# Side-chain changes in a minibinder against a MarR family regulator

The target, a MarR family transcriptional regulator from Anaerocolumna: MEKNITHEFIMVMNKLRKLTHKHHSKDMVHQGEFMMLGAIHGCMEENRANQKNDPGVKVSELSDKIHSTKPATSKMLNALEEKGYIERISDKKDRRVVYIRLSAAGEKIIKESLHRMHIFAECTIKRMGEEDAKDFIRLLNKFYDAVYEEMKDMKRDKEDCEKE

The starting 65-residue minibinder: SKKKKRRKLFDILYDFLEKMKKKNSISIAFEAYARIRAVSGDDDDDEEVEFAYFLTFLFGLIANQ

The site is largely helical. The binder's first helix lies along target residues Tyr144 to Glu162, its second meets the regions around target Met35 and Ile66, and its third reaches target Met13 to Thr20 and Leu140 to Val147.

All structures and rankings here come from computation, with no affinity measured. Each variant mutates the template, the best binder so far, and is compared with it.

## 1. Positions 50 and 62

The first variant has glutamine in place of Glu50, which forms a salt bridge with target Arg17, and leucine in place of Ile62, which touches target Leu140. It ranks better and becomes the template. Gln50 hydrogen-bonds to target Arg17 and meets His21, while Leu62 adds target Tyr144. Broader packing may outweigh the lost charge pair, though neither mutation is isolated.

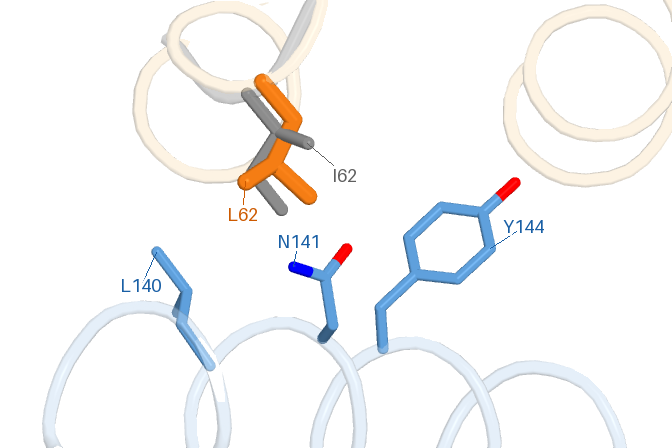
Leucine (orange, new) in place of Ile62 (gray, old), with target Leu140, Asn141 and Tyr144 (blue). These views use one predicted model apiece and draw its polar contacts as dashes; the text goes by what most predictions agree on, which may be fewer bonds.

## 2. Positions 7, 30 and 62

Histidine stands in place of Arg7, near target Lys158 and Glu162; tyrosine in place of Phe30, against target Phe34, Met35, Gly38 and Leu114; and asparagine in place of Leu62, against target Leu140 and Tyr144. Computed binding goes down. His7 hydrogen-bonds to target Lys158 but forfeits the Glu162 salt bridge, Tyr30 loses target Met35, and Asn62 makes no lasting contact. Added polarity probably suits these hydrophobic patches poorly.

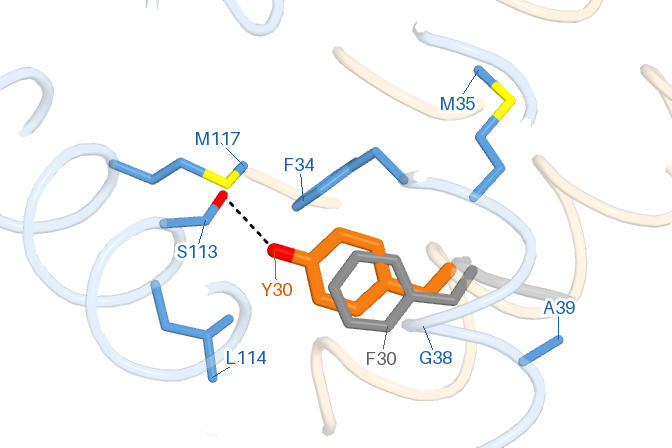
Tyrosine in place of Phe30, with target Phe34, Met35, Gly38 and Leu114.

## 3. Positions 50 and 58

This variant carries histidine in place of Gln50, partner of target Arg17 and His21, and phenylalanine in place of Leu58, which rests on target Leu140. It ranks far worse. His50 loses the hydrogen bond. Phe58 keeps its contact, but binder Phe59 and Leu62 lose target Val147 and Tyr144 respectively, perhaps because the ring crowds them.

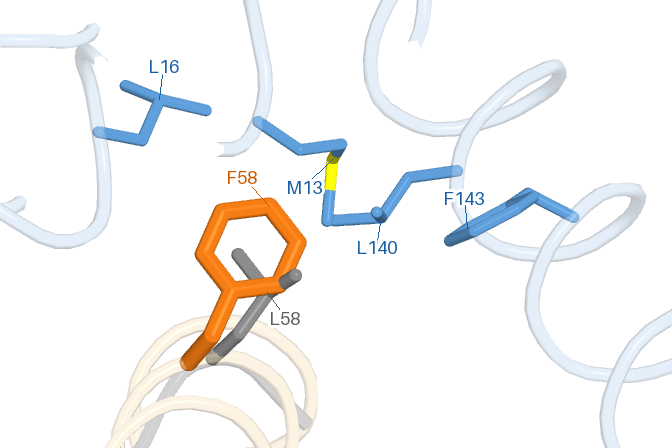
Phenylalanine in place of Leu58, with target Met13, Leu16, Leu140 and Phe143.

## 4. Positions 30 and 35

Glutamine appears in place of both Phe30, in the patch around target Phe34, and Arg35, which lies on target Ile66 and hydrogen-bonds to His67. The variant is predicted to bind worse. Gln35 finds a hydrogen bond to the backbone of target Lys65, but Gln30 retains only target Phe34, so lost hydrophobic burial is a plausible cause.

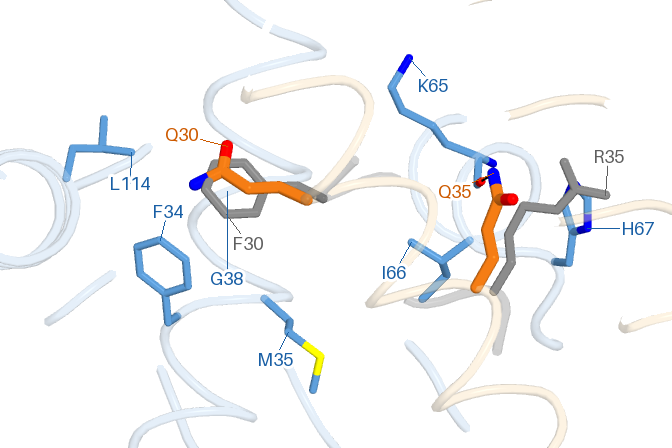
Glutamine in place of Phe30 and Arg35, with target Phe34, Met35, Ile66 and His67.

## 5. Position 51

The sole mutation is tryptophan in place of Phe51, which only grazes target Arg17. Computed binding goes up, and Trp51 enters the template. The indole covers target Met13, Asn14 and Arg17, apparently reaching surface that the smaller ring cannot. Binder Glu47 also gains a salt bridge with target Arg17.

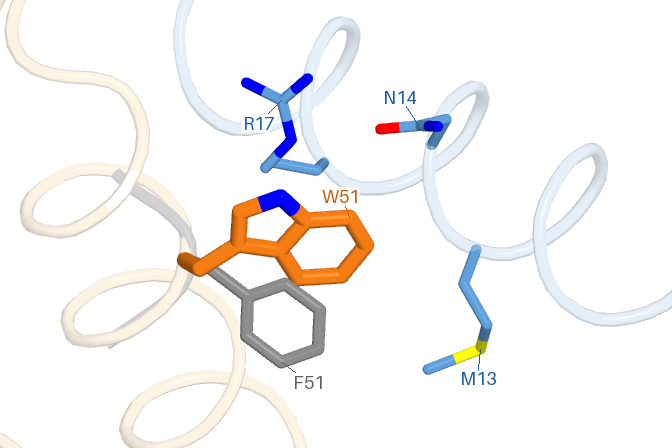
Tryptophan in place of Phe51, with target Met13, Asn14 and Arg17.

## 6. Position 65

Histidine is tested in place of the terminal Gln65, which has no persistent target contact. The ranking is essentially unchanged, and the template stays. His65 is equally detached, which probably explains the indifference.

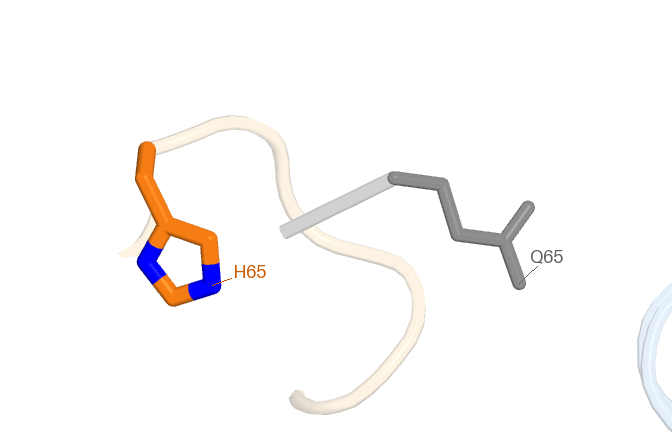
Histidine in place of Gln65, with the old binder overlaid on the new pose and no target residue close enough to draw.

## 7. Positions 13 and 51

Here alanine stands in place of Leu13, which touches target Met151, and isoleucine in place of Trp51, which covers target Met13, Asn14 and Arg17. The variant is predicted to bind far worse. Both smaller side chains scarcely reach the target, and either loss of packing could be responsible.

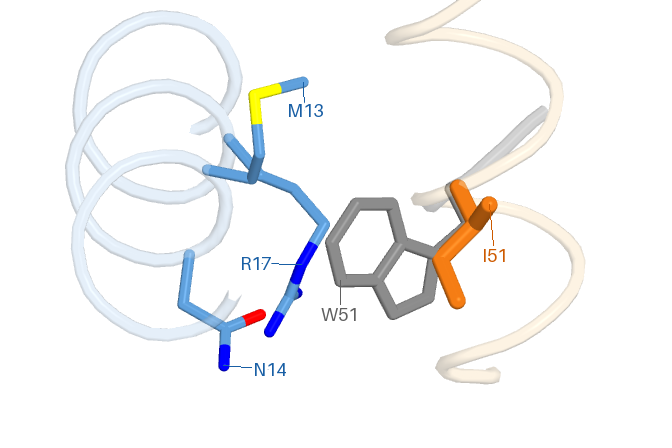
Isoleucine in place of Trp51, with target Met13, Asn14 and Arg17.

## 8. Positions 7, 31 and 51

The mutations are glutamine in place of Arg7, paired with target Glu162; proline in place of Glu31, against target Lys65; and leucine in place of Trp51, over target Met13 to Arg17. Computed binding falls steeply. Gln7 trades its salt bridge for a hydrogen bond to target Lys158, and Leu51 merely brushes target Arg17. Pro31 keeps its contact but may strain the helix, so losing the ring is only one possible cause.

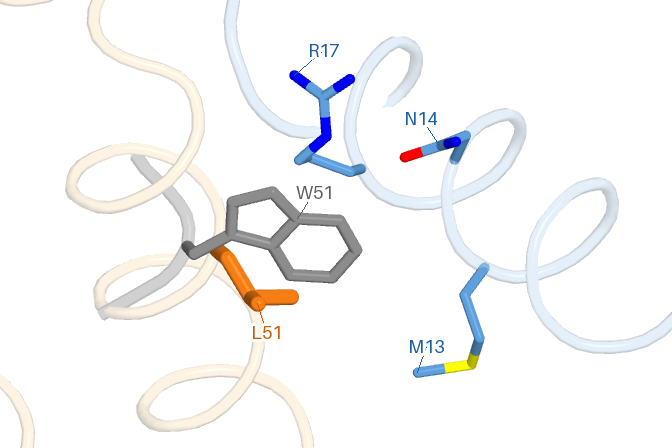
Leucine in place of Trp51, with target Met13, Asn14 and Arg17.

## 9. Positions 44 and 53

Leucine comes in place of Asp44, a loop residue skimming target His21, and methionine in place of Tyr53, which lacks a stable target contact. The variant ranks about level and is not retained. Leu44 reaches target Met28 and Met53 reaches target Met35, yet these hydrophobic contacts bring no evident gain.

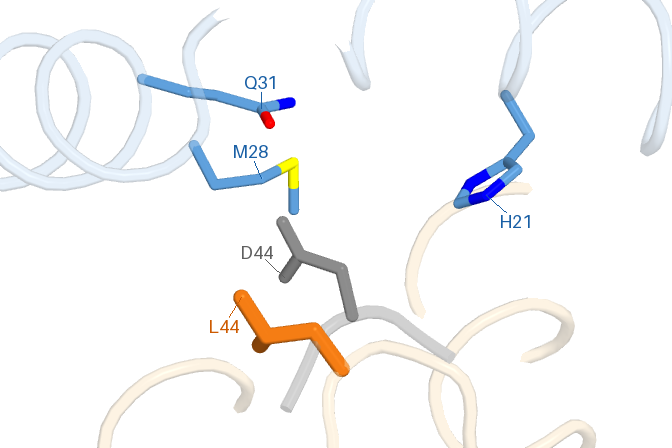
Leucine in place of Asp44, with target His21, Met28 and Gln31.

## 10. Positions 10, 35 and 54

This variant has methionine in place of Phe10, against target Met151 and Met154; tyrosine in place of Arg35, at target Ile66 and His67; and threonine in place of Phe54, against target Met13, Leu16, Arg17 and Thr20. It ranks worse. Met10, Tyr35 and Thr54 lose target Met154, His67 and Met13 respectively, although Tyr35 gains target Ala39 and Lys65, and Thr54 hydrogen-bonds to target Thr20. The binder also shifts, making the cause hard to localize.

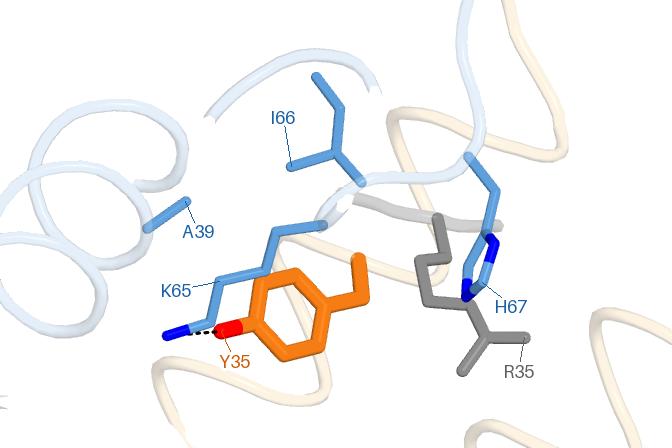
Tyrosine in place of Arg35, with target Ala39, Lys65, Ile66 and His67.

## 11. Positions 10 and 31

Tyrosine is introduced in place of both Phe10, on target Met151 and Met154, and Glu31, on target Lys65. Computed binding holds about steady, leaving the template unchanged. Tyr31 hydrogen-bonds to target Glu46 and the backbone of Gly42 and Cys43, while Tyr10 loses target Met154. The effects may cancel, or both may be small.

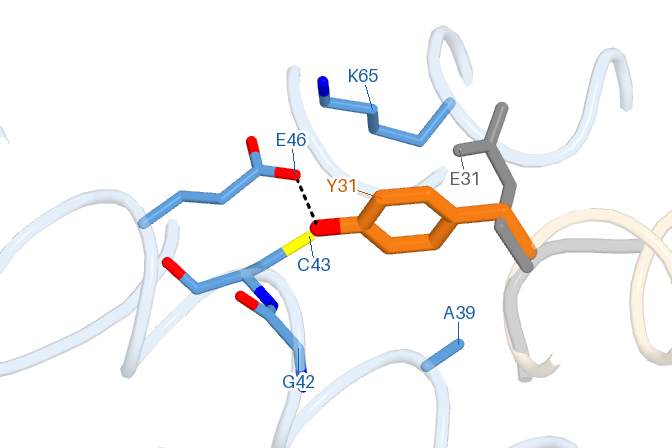
Tyrosine in place of Glu31, with target Gly42, Cys43, Glu46 and Lys65.

## 12. Positions 31 and 47

The variant carries tryptophan in place of Glu31, beside target Lys65, and tyrosine in place of Glu47, which forms a salt bridge with target Arg17. It ranks much the same and is set aside. Trp31 spreads over target Gly42, Cys43 and Glu46 and hydrogen-bonds to the Ala39 backbone; Tyr47 replaces the salt bridge with packing. Again a ring at 31 adds contacts without a net gain.

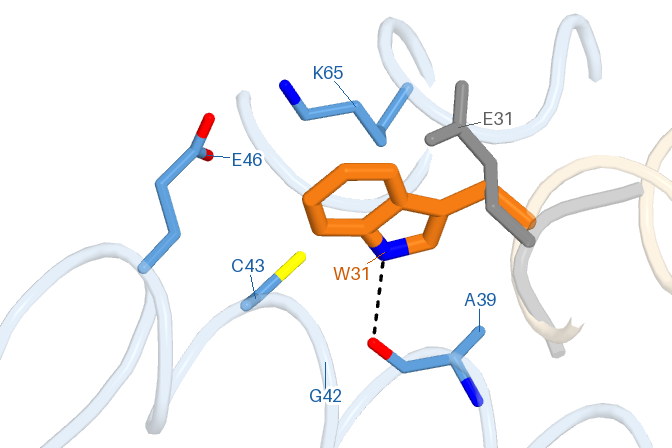
Tryptophan in place of Glu31, with target Ala39, Gly42, Cys43, Glu46 and Lys65.

## 13. Positions 30, 47 and 57

Lysine stands in place of Phe30, against target Phe34, Gly38 and Leu114; aspartate in place of Glu47, paired with target Arg17; and tryptophan in place of Phe57, on target Thr20. The ranking is far worse. Trp57 keeps its contact, but the shorter Asp47 loses the salt bridge, and Lys30 leaves target Phe34 and Leu114 for Met35. A charge in this hydrophobic patch is probably costly.

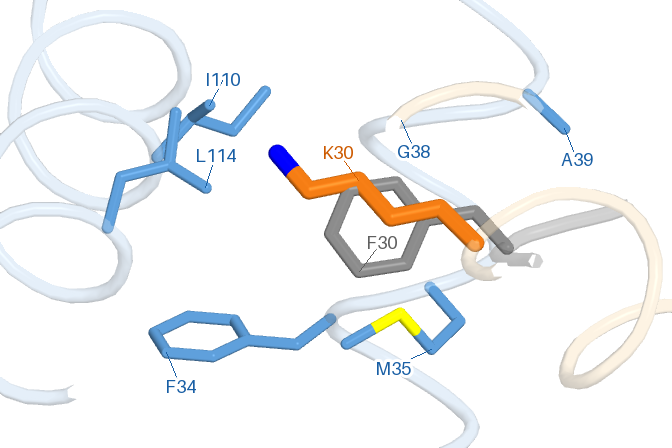
Lysine in place of Phe30, with target Phe34, Met35, Gly38 and Leu114.

## 14. Position 51

Tyrosine alone goes in place of Trp51, which covers target Met13, Asn14 and Arg17. The variant is predicted to bind about equally well, and Trp51 stays. Tyr51 covers the same residues and hydrogen-bonds to target Asn14, suggesting that an aromatic side chain reaching farther than phenylalanine suffices.

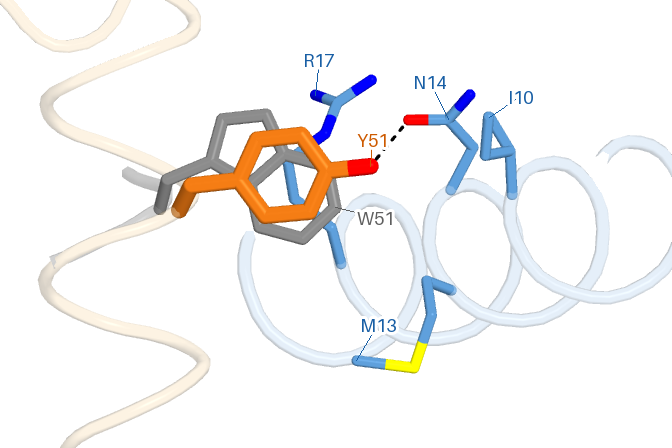
Tyrosine in place of Trp51, with target Met13, Asn14 and Arg17.

## 15. Positions 53 and 59

The mutations are isoleucine in place of Tyr53, which has no consistent target contact, and tyrosine in place of Phe59, against target Phe143, Tyr144 and Val147. Computed binding drops sharply. Tyr59 leaves target Phe143 and Val147 and hydrogen-bonds to the backbone of Leu140 and Tyr144, while binder Leu62 loses target Tyr144. Ile53 stays clear of the target but, being β-branched, might weaken its helix.

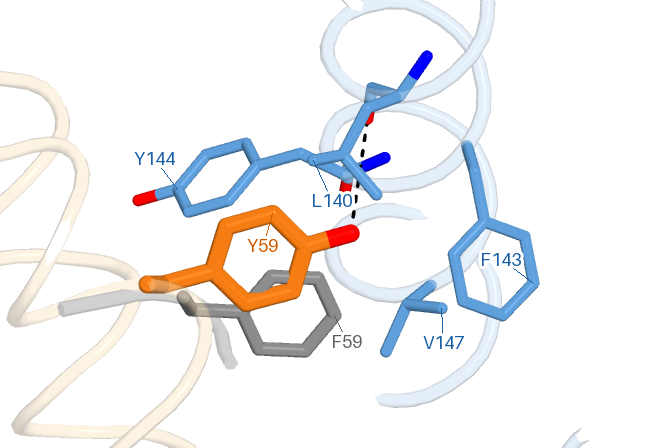
Tyrosine in place of Phe59, with target Leu140, Phe143, Tyr144 and Val147.

## 16. Positions 34, 44 and 59

This variant has valine in place of Ala34, on target Ile66; glutamate in place of Asp44, skimming target His21; and arginine in place of Phe59, against target Phe143, Tyr144 and Val147. It is predicted to bind better and becomes the template. Val34 adds target Met35 and Met36, plausibly filling hydrophobic space, while Glu44 remains marginal. Arg59 keeps only target Tyr144, whose hydrogen bonds pass from the backbone of binder Leu17 and Lys21 to that of Leu55 and Arg59. No single mutation can be credited.

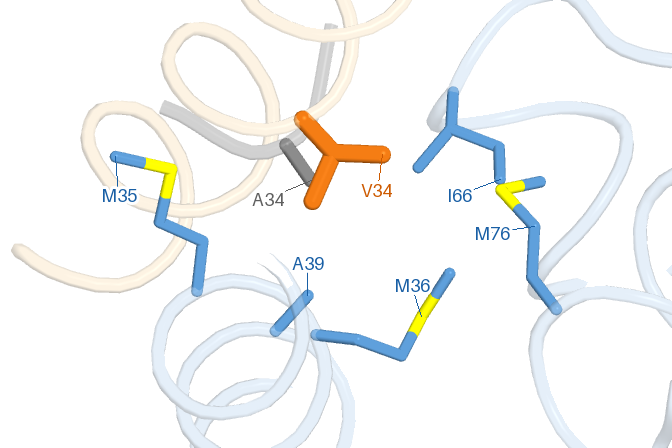
Valine in place of Ala34, with target Met35, Met36 and Ile66.

## 17. Positions 53 and 55

Phenylalanine comes in place of Tyr53, now touching target Met35, and valine in place of Leu55, whose backbone hydrogen-bonds to target Tyr144. The variant ranks far worse. Val55 preserves that bond, but binder Phe53 and Phe30 both lose target Met35. These modest contact changes do not readily explain so large a drop.

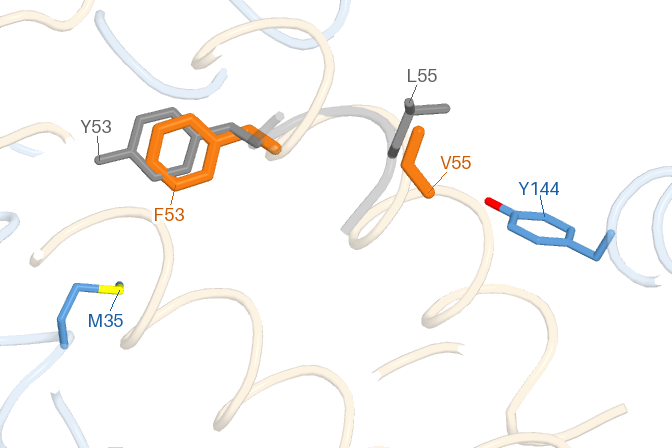
Valine in place of Leu55 and phenylalanine in place of Tyr53, with target Met35 and Tyr144.

## 18. Positions 13, 50 and 62

Histidine stands in place of Leu13, now just brushing target Met151; tyrosine in place of Gln50, at target Arg17 and His21; and alanine in place of Leu62, on target Leu140 and Asn141. The variant is predicted to bind far worse. Its placement is too uncertain for contacts to be assigned, so the cause remains open.

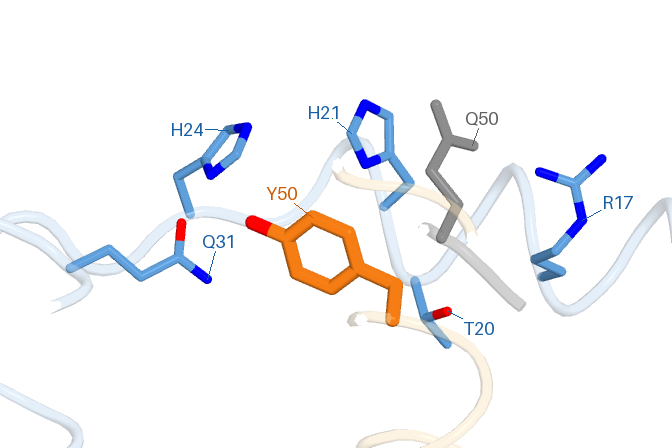
Tyrosine in place of Gln50, overlaid on the template's pose, with target Arg17, Thr20 and His21.

## 19. Position 54

Leucine is tested in place of Phe54, which touches target Met13, Leu16, Arg17 and Thr20. The ranking hardly moves, and Phe54 is kept. Leu54 loses target Met13 but holds the others, so a sizeable aliphatic side chain appears adequate.

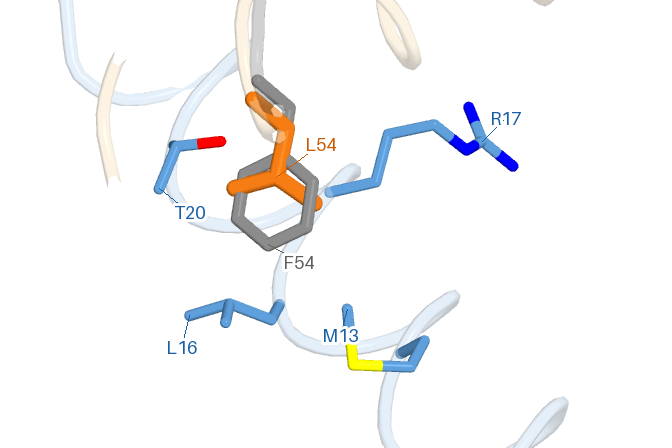
Leucine in place of Phe54, with target Met13, Leu16, Arg17 and Thr20.

## The resulting design

The best design is variant 16, carrying Val34, Glu44, Gln50, Trp51, Arg59 and Leu62. It ranks far better than the start, and its interface is predicted with confidence.

Its sequence: SKKKKRRKLFDILYDFLEKMKKKNSISIAFEAYVRIRAVSGDDEDDEEVQWAYFLTFLRGLLANQ

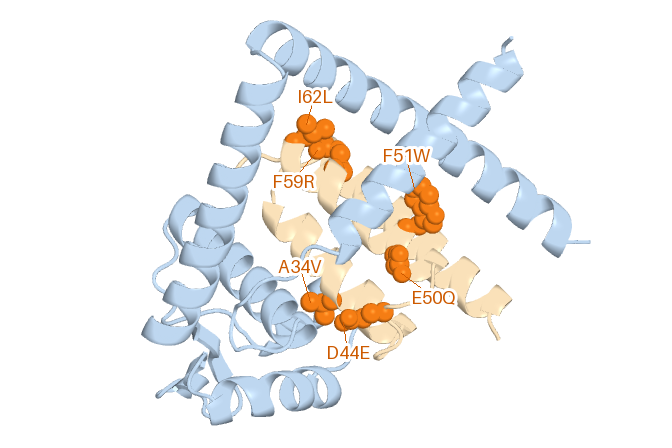
The final complex, with the target pale blue, the binder pale orange and the side chains that differ from the start as orange spheres.

## What the target asks of a binder

The clearest predicted preference is for tryptophan or tyrosine at binder position 51, over target Met13, Asn14 and Arg17. Around it, the predictions favor glutamate at 47 and glutamine at 50, both engaging target Arg17, and phenylalanine or leucine at 54.

Mostly on the evidence of combined mutations, they also favor phenylalanine at 30 and valine at 34 around target Met35, arginine at 35 against target His67, and leucines at 58 and 62 near target Leu140. Arginine is accommodated at 59, beside target Tyr144. Binder Phe10 and Tyr14 supply aromatic packing around target Met151, though Tyr14 is never varied.

The changes to avoid, each seen only alongside others in variants that rank worse, are polar or charged residues at 30, aliphatic residues at 51, small or polar residues at 13 and 62, and rings at 50. Extra contacts at 31 and 44 bring no demonstrated benefit in the predictions.